Side-chain variants of a minibinder against a bacterial thioesterase

The starting design was a helical minibinder of 87 residues, modelled with its first, second and fourth helices against a largely helical surface of a thioesterase from Gammaproteobacteria. All structures and outcomes here were computed rather than measured, and may not reflect real binding.

Target sequence: MNIPHDTTAWARFLAISPYTARLGIEAVAAEDGGCVLALPYRPDFVGDPDNGVLHGGAVTALIDTTFGFAVYFRIREFRPMATLDMRIDYLRPAKPGVKVHTRAHCYKLTPELAFVRGCSYEDDLEDPFASCVGVFMFTAGQPSFTAKTTLP

Starting design: SNDFFAKFGFTEETSRQLLDVALEVALALQKEHPDEGSPPRKRIDPLISKTRAAQKSLRNGEAPIKTEGRRAFMLAFAVLLLMDDLN

Computed backbone of the complex, before any changes:
């Protein structure tokens, strides 16, 4: 339920980086080949003030960020990469007034590409408001090595 | 551009903060594994050395900020992954 015992660096990185700090993106879980991030509800992210529904750009930012970190948790090394394609199917509007989450998993790798899928939800992973898939292209370096080989 | 890292807006200050966090965590891991030369230490000790070298490079302006920031991110995340592996 709580954030697993993550390294301080990941949580501190999200708090230090201007992009994720400005959005308020929070680390929720690191998983084998995936992760969960959250976006707290903020009135300034509302797209329609009449119903309180979040701006689609805020949800897209959460999804893209979560997908990128899922790739890092899958390959356990840093490689430069770019988002090649992303598809988000909104199943319903997000509920207003609550924190939203995205859970992502990198399910396939090639030497050039990483394939990620996930969903976005408020409090129940089995009732998502969005389903999403993405492809990242590695832009430099070669697929090279495990964290053990790379780091020491 | 589509570069995933570009959105994070690396600066000298954020790069320095990432390296400080990376070093702090790596040193804490080293304290938890006092047996020099043990398998955990063979992974921890090089990260400390690389992080200190990256701090020096950043202070001296040895590389463009985009390069320094990516390195800082890489080291902080590598320490995250190592801590997860050792637990």
């Amino acid at each position: 339920m709580n954030i697993p015992h993550d390294t301080t660096a990941w949580a501190r990185f999200l708090a230090i980086s201007p992009y994720t700090a400005r959005l308020g993106i929070e680390a929720v879980a690191a998983e084998d080949g995936g992760c969960v991030l959250a976006l707290p509800y903020r009135p300034d992210f509302v797209g329609d003030p009449d119903n309180g529904v979040l701006h689609g750009g805020a949800v897209t930012a959460l999804i893209d960020t979560t997908f990128g970190f899922a790739v890092y948790f899958r390959i356990r090394e840093f490689r430069p990469m770019a988002t090649l394609d992303m598809r988000i199917d909104y199943l319903r509007p997000a509920k207003p007034g609550v924190k939203v989450h995205t859970r992502a998993h990198c399910y396939k790798l090639t030497p050039e590409l990483a394939f990620v899928r996930g969903c976005s939800y408020e409090d129940d992973l089995e009732d998502p408001f969005a389903s999403c898939v993405g492809v990242f292209m590695f832009t430099a370096g070669q697929p090279s090595f495990t964290a053990k080989t790379t780091l020491p | 551009s589509n570069d995933f890292f570009a959105k994070f807006g690396f600066t000298e200050e954020t790069s320095r903060q990432l390296l400080d966090v990376a070093l702090e965590v790596a040193l804490a891991l080293q304290k938890e594994h006092p047996d020099e030369g043990s398998p955990p230490r063979k992974r921890i000790d090089p990260l400390i050395s690389k992080t200190r070298a990256a701090q020096k490079s950043l202070r001296n302006g040895e590389a463009p900020i985009k390069t320094e920031g990516r390195r800082a991110f890489m080291l902080a995340f590598a320490v995250l992954l190592l801590m997860d592996d050792l637990n």

On binder helix 1, F4 lay among target T65, G68, Y72 and M81, while K7 formed a salt bridge with target D64. Helix 2 ran along target R12, F13 and I16. Helix 4 set its own F73, F77, L80 and L81 against an aromatic patch that included target W10, F69, Y72 and F78. Each design was made from the best one so far, called the parent.

The first design carried F8->H/M74->Y/V79->Q. Binder F8 had rested on target T20 and F69, and M74 on target F78, while V79 had no steady partner. The variant was predicted to leave the binder less able to bind the target. H8 hydrogen-bonded to target S17 instead, Y74 reached both target F78 and F145, and the binder shifted, losing hydrogen bonds to target T65 and T83. Losing the phenylalanine's packing was a plausible cause, though the mutations were not separated.

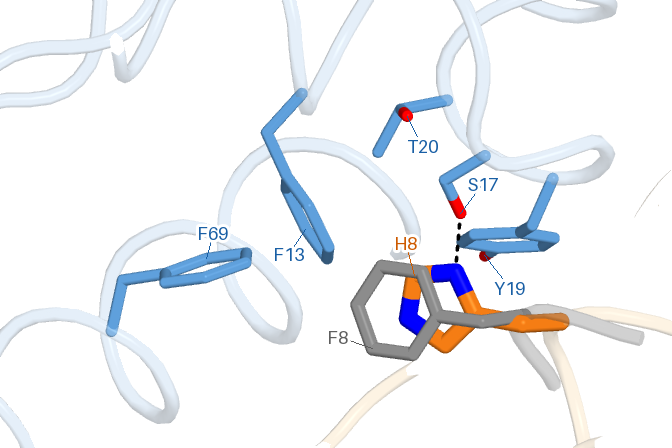
Binder F8->H, with the old side chain in gray, the new one in orange, and target residues including S17, T20 and F69 in blue. These views use one predicted model apiece and draw its polar contacts as dashes; the description keeps to bonds found in a majority of the models.

G9->L changed a binder loop residue that only grazed target P18. It had a neutral influence on predicted binding. The leucine made no closer contact, so its added nonpolar surface probably went unused.

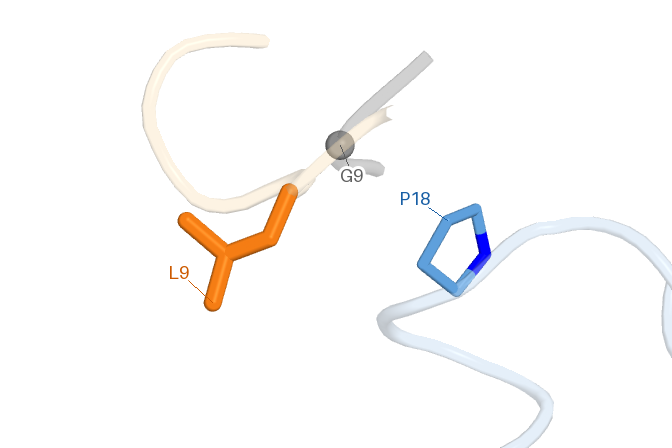
Binder G9->L beside target P18.

K7->E/M83->L replaced the binder lysine that touched target Y19 and bonded with D64 and T65, along with a methionine that brushed target D6 and T8. Compared with the parent, this was the weaker binder in prediction. It could not be placed on the target with confidence, but a glutamate facing target D64 would be expected to turn attraction into repulsion.

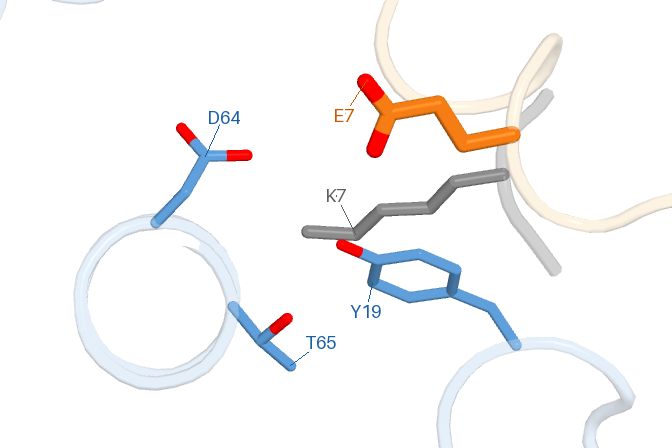
Binder K7->E with target Y19, D64 and T65.

N2->Q lengthened a binder residue that hydrogen-bonded to the backbone of target T83. The variant was expected to bind just as well as the parent. Q2 lost the side-chain bond but kept the one between backbones, suggesting that the asparagine amide contributed little.

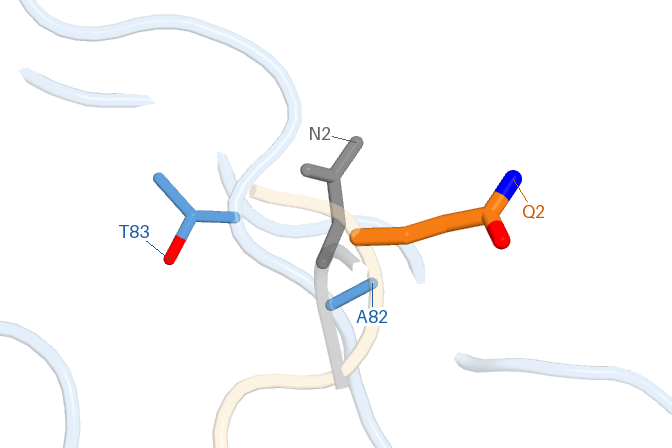
Binder N2->Q near target A82 and T83.

K7->Y/R70->I/L80->Q altered the binder lysine paired with target D64, an arginine with no steady partner, and a leucine lying against target D6 and W10. Together they disfavored binding in the model. No reliable placement emerged, so blaming the lost charge at position 7 or the lost leucine would be conjecture.

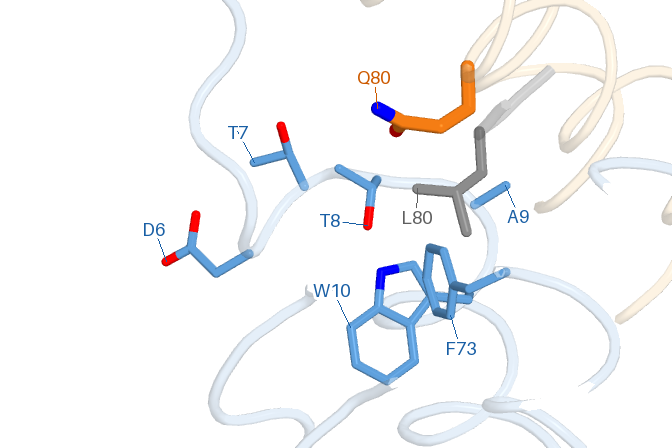
Binder L80->Q with target D6, A9 and W10.

M83->L was next made alone, at the binder's light contact with target D6 and T8. The result was computed to be neither stronger nor weaker than the parent. L83 remained peripheral, skimming target D6 and A9. This pointed to K7->E as the damaging half of the earlier pair.

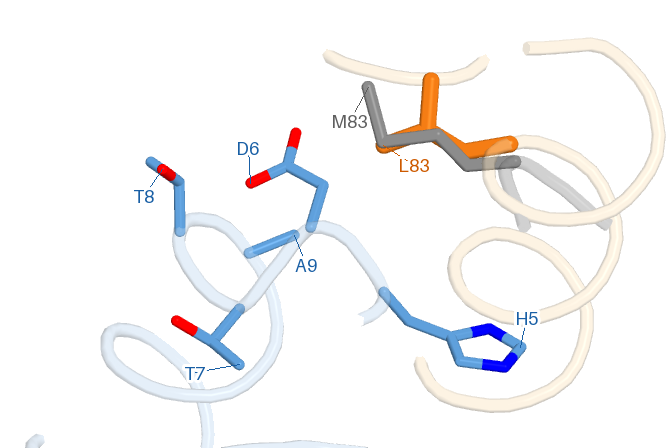
Binder M83->L near target D6, T8 and A9.

F4->R/A78->G removed the binder ring nestled among target T65, G68, Y72 and M81, and a methyl group touching target L151. The variant was predicted to leave the binder just as able to bind. R4 kept the backbone hydrogen bond to target M81 and formed a salt bridge with target D64, while G78 lost contact and the binder shifted. The new polar interactions may have offset the lost packing.

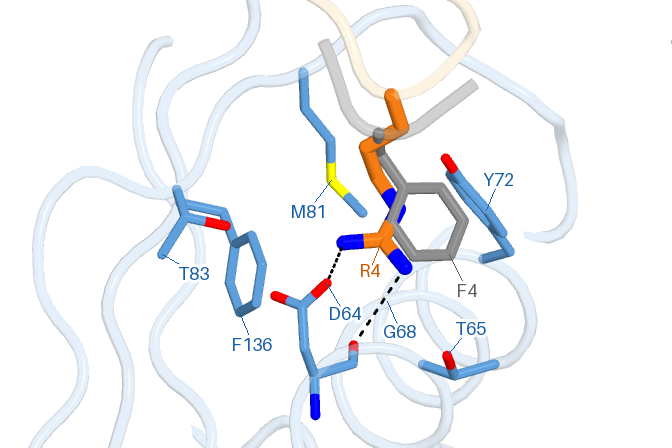
Binder F4->R among target D64, T65, Y72 and M81.

F4->N put a small amide in place of the same ring. Its influence on modelled binding was neutral. The binder shifted again, and N4 held only target M81, with the backbone hydrogen bond intact. Since three very different residues shared that bond, the main chain may have mattered more here than the side chain.

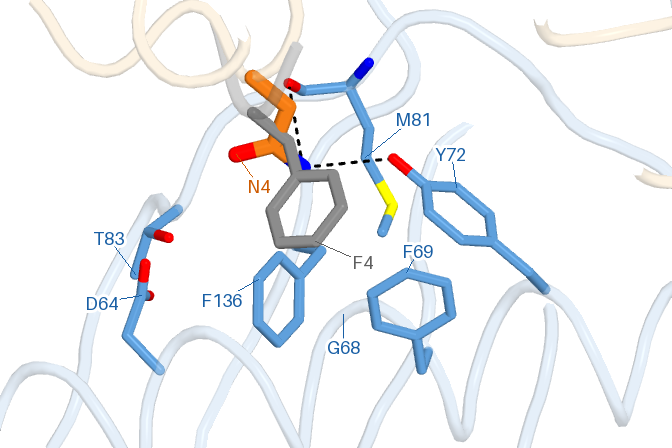
Binder F4->N with target G68, Y72 and M81.

L80->E introduced a charge where the binder leucine met target D6 and W10. This design was expected to be neither the stronger nor the weaker binder. E80 lay against target T8 and W10 and hydrogen-bonded to the backbone of target A9. Its methylene groups probably preserved some packing while its carboxylate found a partner.

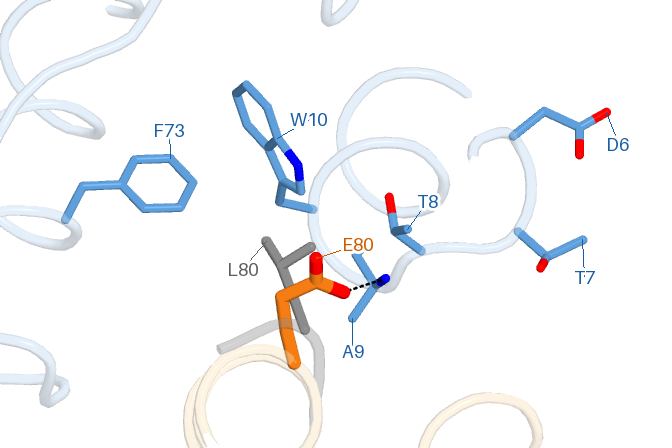
Binder L80->E beside target T8, A9 and W10.

F5->I exchanged a binder ring resting on target P80 for a branched aliphatic group. The variant was predicted to leave the binder better able to bind, and it replaced the starting design as parent. I5 contacted target Y72 and F78 instead, and binder F4 gained target F69, although N2 lost its backbone-to-backbone bond with target T83. The smaller side chain apparently fitted the aromatic patch better.

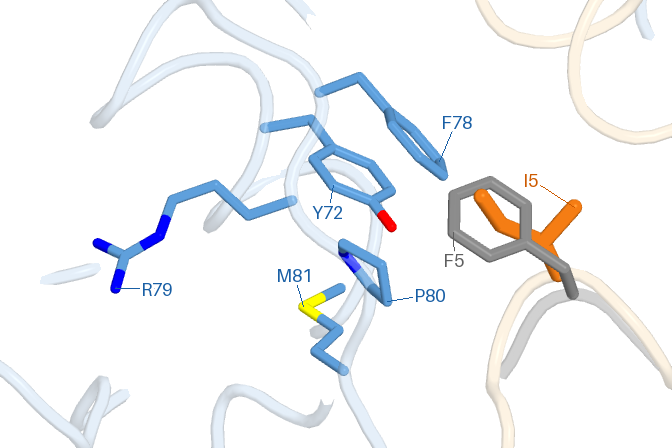
Binder F5->I with target Y72, F78 and P80.

K7->F changed only the binder lysine that met target Y19, D64 and T65. It disfavored predicted binding. F7 still touched target Y19, but a phenyl ring could supply neither the salt bridge nor the hydrogen bond. The lysine's value therefore seemed to lie in its charged tip.

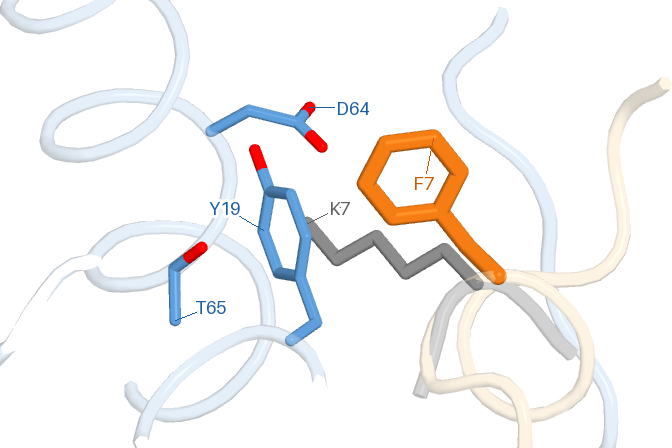
Binder K7->F near target Y19, D64 and T65.

D85->F replaced the binder aspartate that formed a salt bridge with target R76. In prediction, this binder was neither stronger nor weaker than the parent. F85 found no lasting contact, and binder L81 lost its backbone hydrogen bond to target R76. That salt bridge appeared dispensable, as ion pairs at the edge of an interface often are.

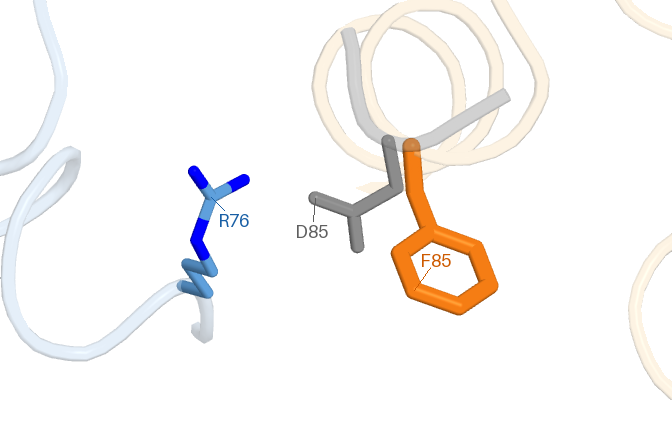
Binder D85->F with target R76.

I5->Y/F8->R/N87->Q changed three binder residues. I5 had touched target Y72 and F78, F8 had sat among target S17, Y19, T20 and F69, and N87 had grazed target H5. The variant was expected to be less able to bind. Y5 and R8 made only glancing contacts, Q87 stayed marginal, and the binder moved. A bulkier ring and a charged group probably suited the two packing sites poorly, though their shares of the loss were unknown.

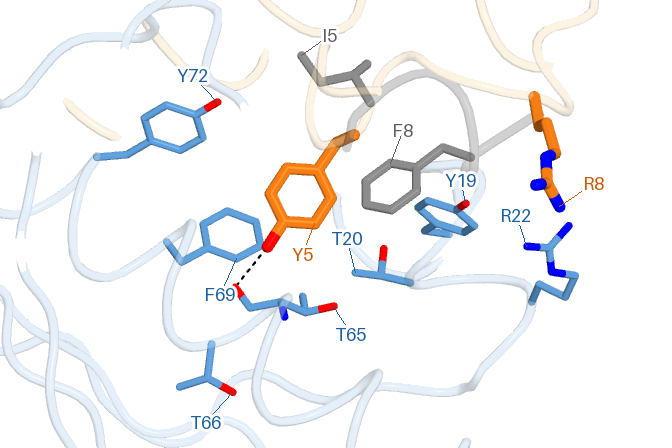
Binder F8->R and I5->Y near target Y19, T20, F69 and Y72, with the old binder laid onto the new pose.

L18->Y placed an aromatic ring on binder helix 2, where leucine had touched target F13 and I16. This mutation strongly favored predicted binding and was carried forward. Y18 kept the same partners, while binder F8 gained a backbone hydrogen bond to target S17 and contact with target T65. The broader ring may have covered its partners more fully, but the contacts alone did not explain so large a gain.

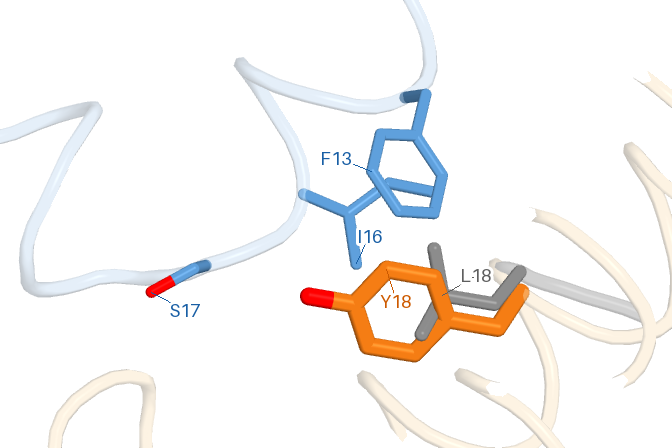
Binder L18->Y beside target F13, I16 and S17.

K7->W/L81->I/D85->Y replaced the binder's salt-bridge partners for target D64 and R76, and a leucine touching target W10, F73 and R76. Against the new parent, it was computed to be much the weaker binder. W7 retained only target Y19, while I81 and Y85 both lost target R76 and touched P152. Given the earlier single mutations, losing K7 probably cost more than losing D85, and the change at 81 may have added to the damage.

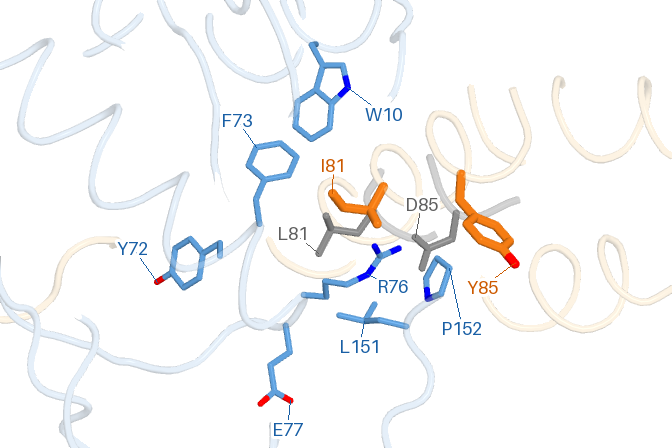
Binder L81->I and D85->Y with target W10, F73, R76 and P152.

D3->V/R70->E/M74->A was built on the same parent. Binder D3 had lightly touched target P80, M81 and A82, R70 had brushed target F78 and P80, and M74 had leaned on target F78. The variant was predicted to be better able to bind, and became the parent. E70 and A74 both lay against target F78, V3 stayed peripheral, and binder N2 regained its backbone bond with target T83. Shorter side chains may have let helix 4 seat more closely, but no one mutation could be credited.

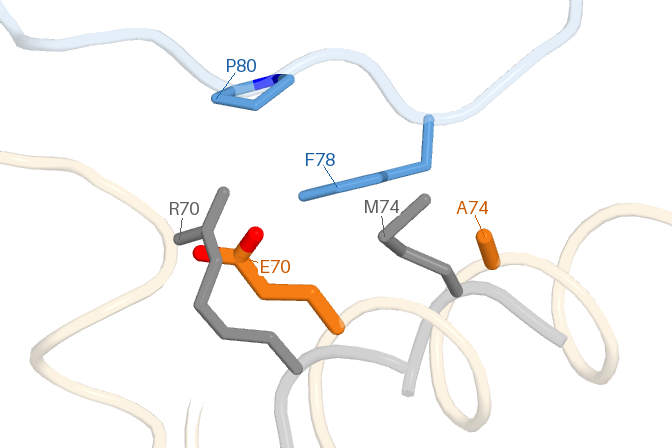
Binder R70->E and M74->A near target F78 and P80.

I5->S/V21->L altered binder residues that touched target F78 and R12, respectively. The pair favored binding in the model and was kept. S5 still met target F78, while L21 spanned target R12, F13 and I16. The leucine's longer reach was a likely contributor, although neither mutation was tested alone.

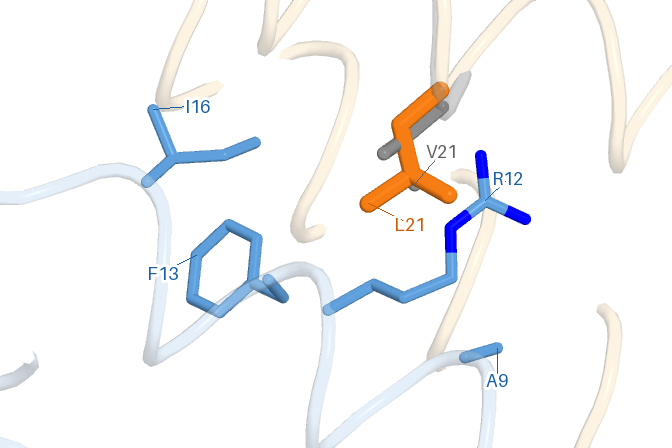
Binder V21->L with target R12, F13 and I16.

This design was the best of the series, with predicted binding far better than that of the start, from which it differed by D3->V/F5->S/L18->Y/V21->L/R70->E/M74->A.

Final design: SNVFSAKFGFTEETSRQYLDLALEVALALQKEHPDEGSPPRKRIDPLISKTRAAQKSLRNGEAPIKTEGERAFALAFAVLLLMDDLN

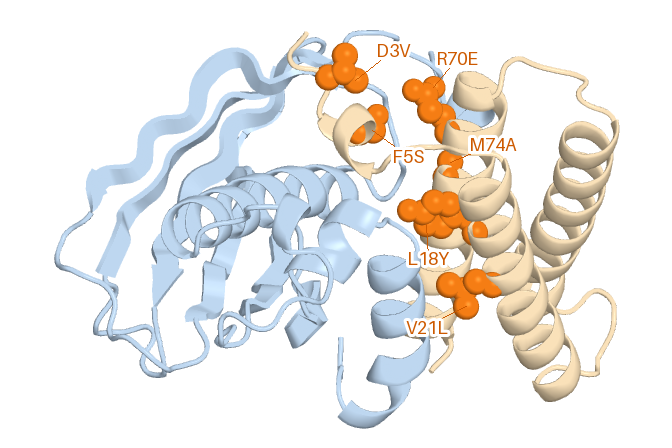
The final complex, with the target in pale blue, the binder in pale orange, and side chains that differ from the start as orange spheres.

For this target, the predictions favored a binder that covered target F13 and I16 with large side chains, above all tyrosine at binder position 18 and probably leucine at 21. They favored lysine at 7, facing target D64 and T65, and, on evidence from combined mutations only, phenylalanine at 8. Near target F78, the preferred designs had smaller residues: isoleucine or serine at 5, and glutamate at 70 together with alanine at 74. Binder F73, F77 and L81 covered the target's aromatic patch in the best design, though none was varied alone.

Binder positions 2 and 4 tolerated substitutions that kept their backbone bonds to the target strand, and 9, 80, 83 and 85 each accepted a single change without predicted gain. The changes to avoid, by these predictions, were acidic or aromatic residues at 7 and, less certainly, polar or charged residues at 8 and bulky rings at 5.